Engineer: The target is the Myb/SANT-like DNA-binding domain-containing protein from Pleurodeles waltl.

Target sequence: MARASGERAPAFTAQELEKLVDGDLPQYTLFYGPPDQQVSAHQKKDIWRAIAKDVRTLGVHHRRSTHCRKRWEDIRRWSKKTAEAQLGMASQRGRGARRTMTPLMFRILAVAYPELDGRLRESQQT

Starting nanobody, numbered sequentially along the chain: EVQLVESGGGLVQAGGSLRLSCVASGITISGKSMAWYRQPPGNERDWVATIYRELELYADSVKGRFTVSRDNAKNTLYLQMNSLEPEDTATYYCWDMKNRIWGQGTLVTVSS

Predicted complex (target, then binder):
């Protein structure tokens, strides 16, 4: 069964990203916390399968668990980078300044990068 | 206002069983990632179990003895604890990760 050559999976929609974040953030410490608080590699794989299954209920595209994990890691990294740019911490020239923090990114920051989250909140209270 | 209220804790002898409940208000728990944590006296909170859709995850220390479940009609999360050991002594909390809300906790004391 052949797929059309050159066809790419569509970008994740906002609703799909919400489900990724809702699926990972509750288990953040289980993935990335101290080694004695993390779940096994097998359990991490099971969680990503469950997240992918949940994302697929939206009917947008058949997202595989590895694609969901990669997209999550990308948006987590991008959230950090965007926050750093707004705080003037990045060496990047102004290109990140065209993207603003979204509500979803703030949710990620609050859990994954609480120091940056706190600094952004302080900078907005002038 | 979102609130989580744990109950069912108490004093039990080793080998005994308890069932903890967590009643949620202000949110619907169906389909959400919900967890149980515990804080032994003088220690940090440790993860116990997570329920996420059909997936049940357990810390190694409780596998085979504890079961997490929920009743969507009663908006209640449960933790069935069997074959309790003195090391299970802790205050048990339910946790709603999306809203970043802990319950007030329920104390479980397991005596030898």
């Amino acid at each position: 069964m052949a797929r059309a050559s050159g066809e790419r999976a569509p970008a994740f929609t906002a609703q799909e990203l919400e489900k990724l974040v809702d699926g990972d953030l509750p288990q953040y410490t289980l993935f990335y916390g101290p080694p004695d608080q993390q779940v096994s590699a097998h359990q991490k794989k099971d969680i990503w399968r469950a997240i992918a299954k949940d994302v697929r209920t939206l009917g947008v595209h058949h997202r595989r668990s590895t694609h969901c994990r990669k997209r999550w890691e990308d948006i987590r990294r991008w959230s950090k980078k965007t926050a750093e740019a707004q705080l003037g911490m990045a060496s990047q020239r102004g290109r990140g300044a065209r993207r603003t923090m979204t509500p979803l990114m703030f949710r990620i920051l609050a859990v994954a990068y609480p120091e940056l989250d706190g600094r952004l909140r302080e900078s907005q209270q002038t | 206002e979102v609130q989580l209220v744990e109950s069912g804790g108490g004093l039990v002898q080793a080998g005994g069983s308890l069932r903890l409940s967590c009643v949620a208000s202000g949110i619907t728990i169906s389909g959400k990632s919900m967890a149980w944590y515990r804080q032994p006296p003088g220690n940090e909170r440790d993860w116990v179990a997570t329920i996420y859709r059909e997936l049940e995850l357990y810390a190694d220390s409780v596998k085979g003895r504890f079961t997490v479940s929920r009743d969507n009609a009663k908006n209640t999360l449960y933790l069935q604890m069997n074959s309790l050991e003195p090391e299970d002594t802790a205050t048990y909390y339910c946790w709603d990760m999306k809203n970043r809300i802990w319950g007030q906790g329920t104390l479980v004391t397991v005596s030898s």

Analyst: All structures and changes in binding here are computed predictions, not measurements.

Engineer: The binder's Ser33, in CDR1, rests against the target's Pro26 and hydrogen-bonds to Gln27. What does S33Y do?

Analyst: Predicted affinity is lower, and the variant has no reliable placement on the target. Tyrosine may be too large for a spot where serine's short hydroxyl fits.

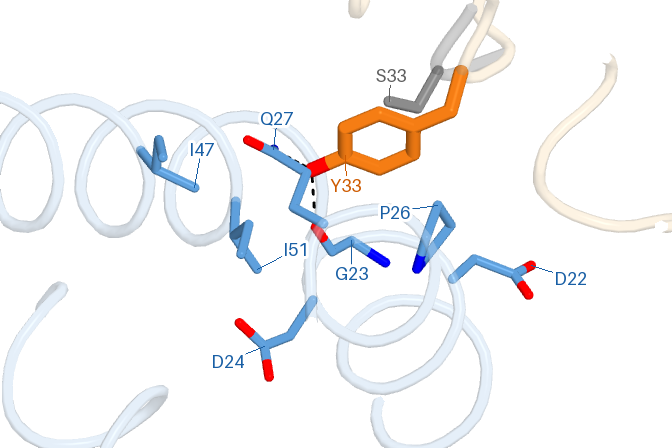
S33Y near the target's Pro26 and Gln27, with the old side chain gray, the new one orange and target residues blue. Only one of the repeated predictions is pictured each time, with dashes for its possible hydrogen bonds; the discussion ignores those that don't recur across predictions.

Engineer: In CDR3, Lys98 forms a salt bridge with the target's Asp22. What about reversing its charge with K98E?

Analyst: Predicted affinity is essentially unchanged. Glu98 makes no consistent contact with the target, which suggests the salt bridge contributes little.

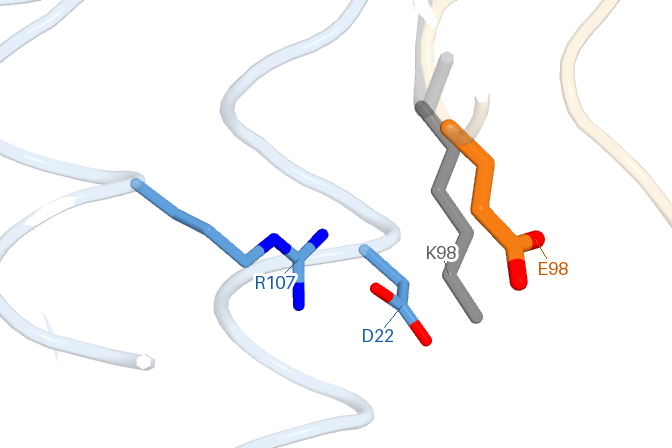
K98E with the target's Asp22 and Arg107.

Engineer: Arg53, in CDR2, lies against the target's Asp54 in another salt bridge. How does R53Y fare?

Analyst: It leaves predicted affinity about level. Tyrosine touches Asp54 and hydrogen-bonds to it, so a neutral partner seems to serve as well as a charged one.

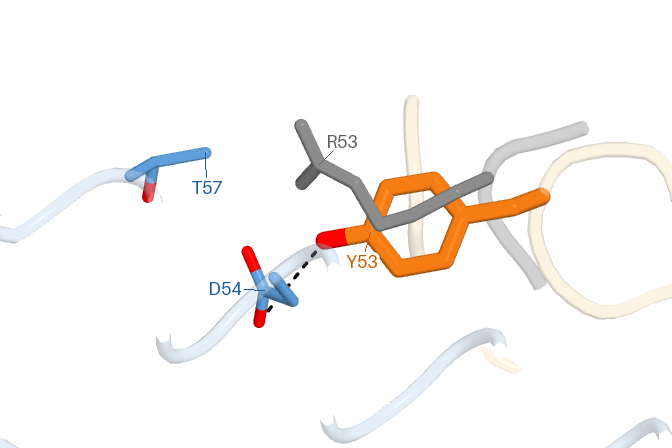
R53Y with the target's Asp54 and Thr57.

Engineer: Next door, the binder's Glu54 just grazes the target's Lys53. And E54D?

Analyst: There is no real change in predicted affinity. The shorter aspartate keeps the negative charge and the same marginal contact.

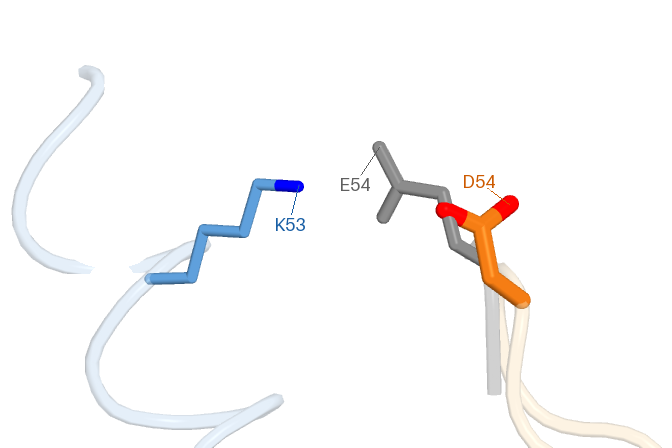
E54D with the target's Lys53.

Engineer: Met97, in CDR3, sits against the target's Leu25, Pro26 and Val111. What happens with M97W?

Analyst: Predicted affinity stays about the same. Tryptophan covers the same hydrophobic residues and adds a hydrogen bond to the Leu25 backbone, with no apparent net benefit.

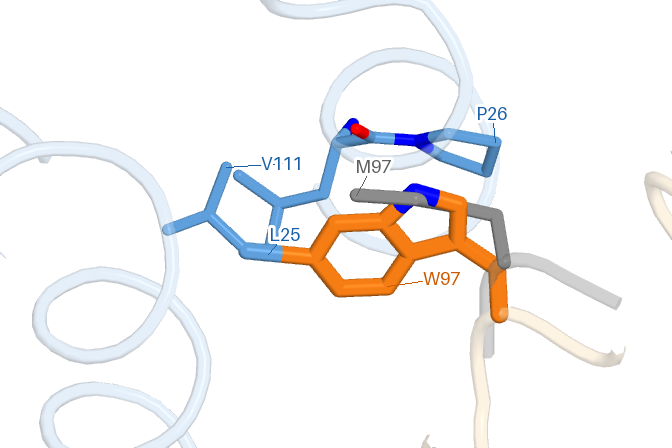
M97W with the target's Leu25, Pro26 and Val111.

Engineer: Tyr52, in CDR2, nestles against Gly23, Ala50 and Ile51 on the target's helices. What does Y52A give?

Analyst: A lower predicted affinity, and an uncertain binding position. Glycine and alanine leave room on a helix surface for a broad ring, and a methyl group probably cannot fill that space.

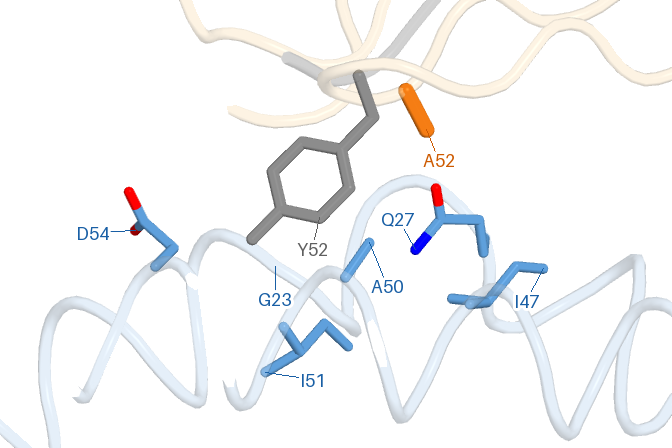
Y52A near the target's Gly23, Ala50 and Ile51.

Engineer: R53G removes the arginine side chain that pairs with the target's Asp54. What follows?

Analyst: Predicted affinity hardly moves. Gly53 has no lasting contact with the target, so this side chain appears dispensable.

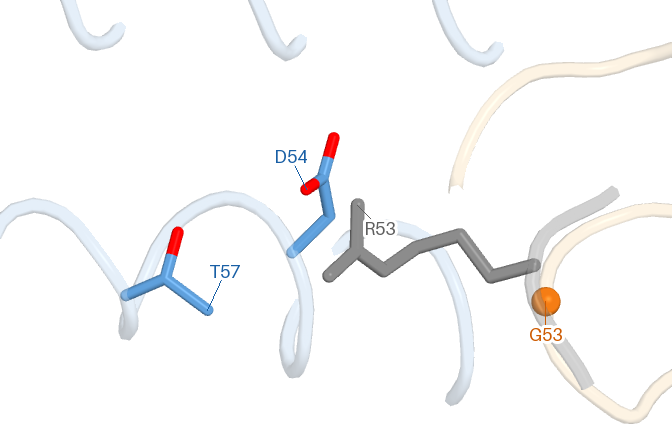
R53G with the target's Asp54 and Thr57.

Engineer: Arg100, in CDR3, only brushes the target's Val111. How about R100Y?

Analyst: Predicted affinity is lower, and no dependable arrangement of the complex emerges. So faint an original contact does not explain that. The starting design remains the running best.

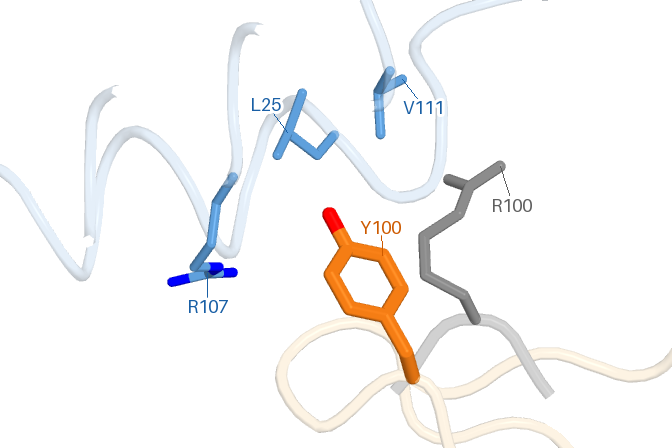
R100Y near the target's Leu25, Arg107 and Val111.

Engineer: K98M puts an uncharged chain in place of the lysine paired with the target's Asp22. What is the result?

Analyst: About the same predicted affinity. Methionine still leans on Asp22 without a salt bridge. Positive, negative and neutral side chains all seem acceptable here.

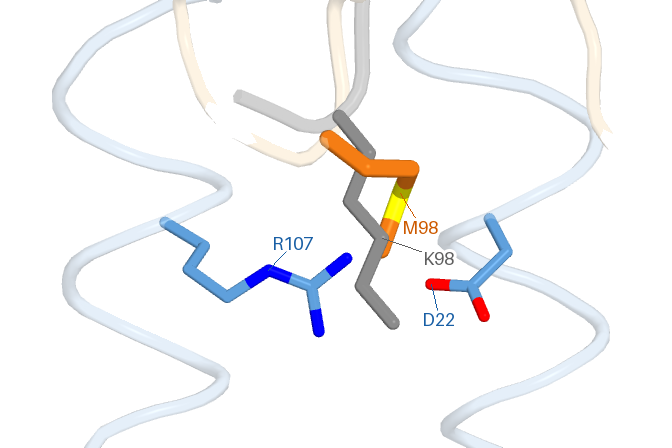
K98M with the target's Asp22 and Arg107.

Engineer: M97G removes the side chain lying against the target's Leu25, Pro26 and Val111. How does that compare?

Analyst: Predicted affinity is much higher, and this variant becomes the running best. Gly97 scarcely reaches Pro26, but the binder's Arg100 now hydrogen-bonds to the backbone of Leu25. Glycine probably provides the room or flexibility for CDR3 to settle and bring that arginine in. A residue can touch the target and still obstruct a better arrangement.

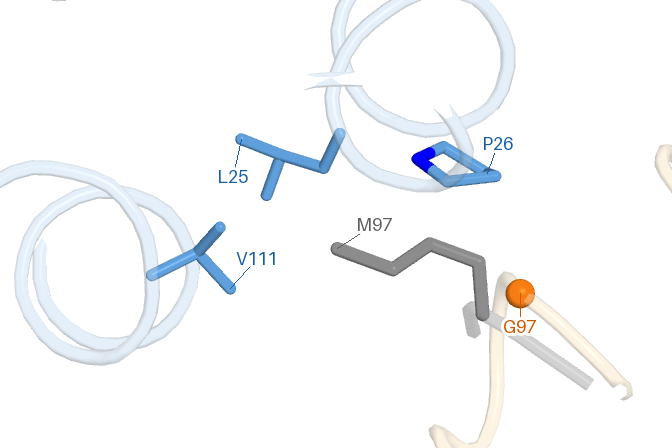
M97G with the target's Leu25, Pro26 and Val111.

Engineer: On that running best, Gly97 is only lightly in touch with the target's Pro26. What does G97P do?

Analyst: It makes predicted affinity much lower. Proline presses against Pro26, but Arg100 loses both its bond to Leu25 and its contact with Val111. The binder's Arg53 also ends up near the target's like-charged Lys19. Proline's rigid ring may prevent the loop shape that glycine allows.

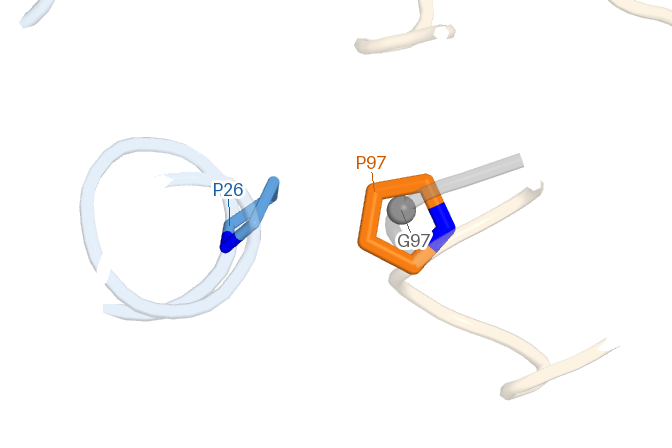
G97P with the target's Pro26.

Engineer: Y52T puts a short, branched alcohol where the ring meets the target's Gly23, Ala50 and Ile51. And the outcome?

Analyst: Predicted affinity is far lower. The binder shifts, leaving Thr52 just skimming Asp22 and Pro26. Its Thr50 gains a hydrogen bond to Gln27, but Lys98 leaves Asp22 and Arg100 loses Leu25 and Val111. The ring seems to hold the whole interface in register.

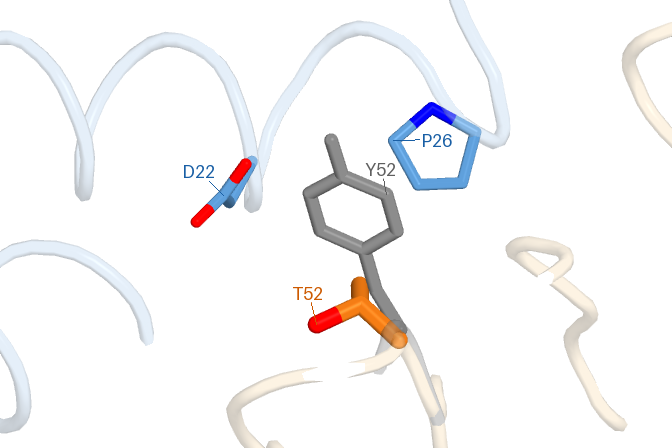
Y52T with the target's Asp22 and Pro26, the old binder laid onto the new pose.

Engineer: G97S adds a small polar side chain to the glycine that grazes the target's Pro26. Where does that land?

Analyst: Far below the running best in predicted affinity. Serine rests on Pro26, and Arg100 again loses Leu25 and Val111. Since even serine does this, the loop likely needs glycine's lack of a side chain or its backbone freedom.

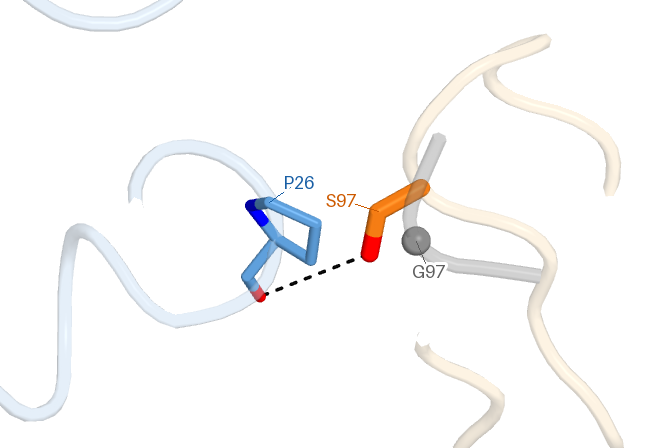
G97S with the target's Pro26.

Engineer: Y52R offers a long, charged side chain to the target's Gly23, Ala50 and Ile51 in place of the ring. What happens?

Analyst: The predicted affinity is much lower, and the binder docks differently. Arg52 forms a salt bridge with the target's Asp22 but also lies near its positive Arg107. That pairing apparently cannot replace the ring's fit against a nonpolar patch.

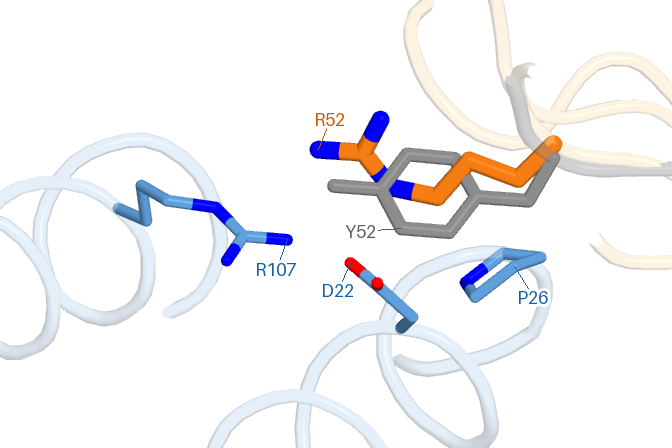
Y52R with the target's Asp22, Pro26 and Arg107, the old binder laid onto the new pose.

Engineer: Leu57, in CDR2, contacts the target's Gln43 and Ile47. What does the substitution L57I do?

Analyst: Predicted affinity is higher, so it joins M97G in the running best. Ile57 keeps only the Ile47 contact. Elsewhere, the binder's Tyr52 gains a hydrogen bond to Asp54, Leu55 settles against Ala50, and Trp95 meets Pro26. Branching closer to the backbone may let the surrounding residues seat better.

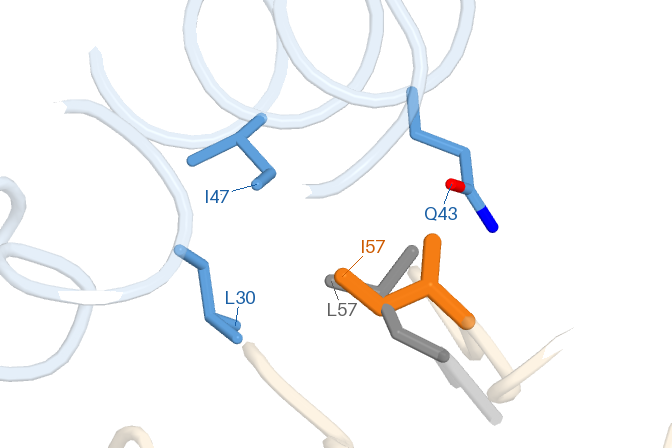
L57I with the target's Leu30, Gln43 and Ile47.

Engineer: With both substitutions in place, Arg53 still pairs with the target's Asp54. What about R53H?

Analyst: Predicted affinity holds roughly steady, so arginine stays. Histidine touches Asp54 without a salt bridge, and Tyr52 loses its hydrogen bond to that residue. Neither interaction looks essential.

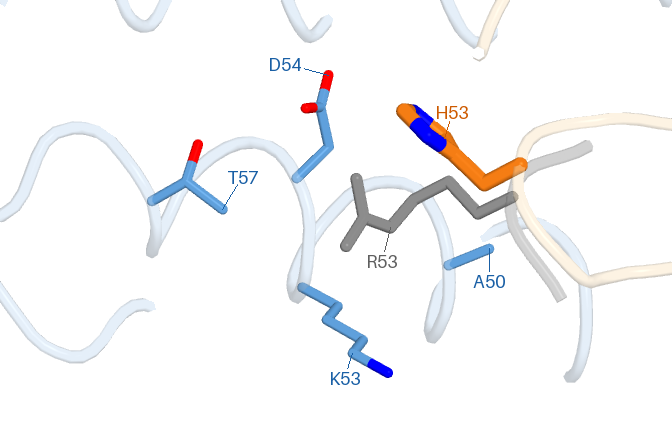
R53H with the target's Ala50, Lys53, Asp54 and Thr57.

Engineer: The binder's Thr50, in CDR2, makes only glancing contact with the target's Gln27 and Leu30. How does T50Q do?

Analyst: Here predicted affinity is much lower. Glutamine reaches Leu30, but Ser33 loses its hydrogen bond to Gln27 and Trp95 comes away from Pro26. The longer side chain probably crowds this part of the interface.

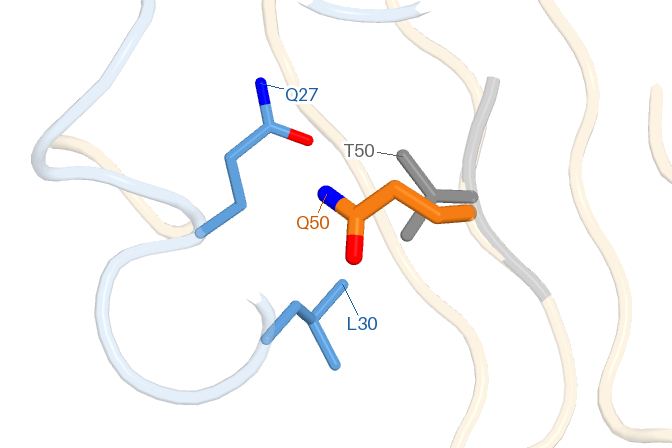
T50Q with the target's Gln27 and Leu30.

Engineer: Tyr52 now bonds to the target's Asp54 as well as covering Gly23, Ala50 and Ile51. What comes of Y52K?

Analyst: A far lower predicted affinity, with no trustworthy position for the binder. Lysine could in principle pair with an aspartate, but like the other replacements it lacks the flat ring this patch seems to need.

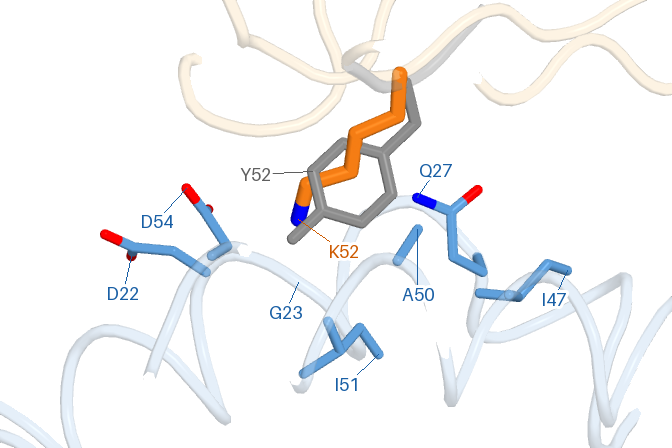
Y52K laid onto the earlier design's pose, near the target's Gly23, Ala50, Ile51 and Asp54.

Engineer: Which design is best overall?

Analyst: The one carrying L57I+M97G. Its predicted affinity is much higher than that of the starting design, and its interface is modelled with confidence.

Final sequence: EVQLVESGGGLVQAGGSLRLSCVASGITISGKSMAWYRQPPGNERDWVATIYRELEIYADSVKGRFTVSRDNAKNTLYLQMNSLEPEDTATYYCWDGKNRIWGQGTLVTVSS

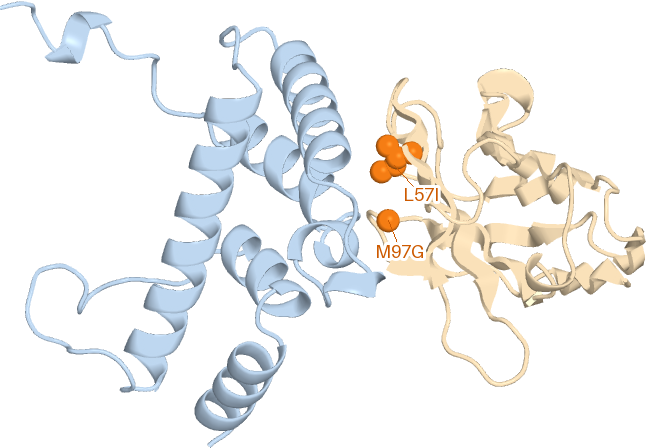
The whole final complex, with the target pale blue, the binder pale orange and the side chains that differ from the start as orange spheres.

Engineer: So what does this target want from a binder?

Analyst: The predictions favor Tyr52 against the target's Gly23, Ala50 and Ile51, though no other aromatic residue is tested there. They favor glycine at binder position 97, apparently so that Arg100 can reach the Leu25 backbone and Val111. At position 57, isoleucine is preferred to leucine against the target's Ile47. The compact Ser33 and Thr50 suit the surface around Pro26, Gln27 and Leu30.

The binder's Trp47, Leu55, Tyr58 and Trp95 also contact the target, but their importance is untested. The salt bridges from positions 53 and 98 appear optional, and position 54 accepts either acidic residue.

The predictions argue against small or positively charged replacements for Tyr52, bulkier side chains at 33 and 50, tyrosine at 100, and filling the space at 97. Fit seems to matter more here than charge pairing, and a new contact can cost better ones nearby.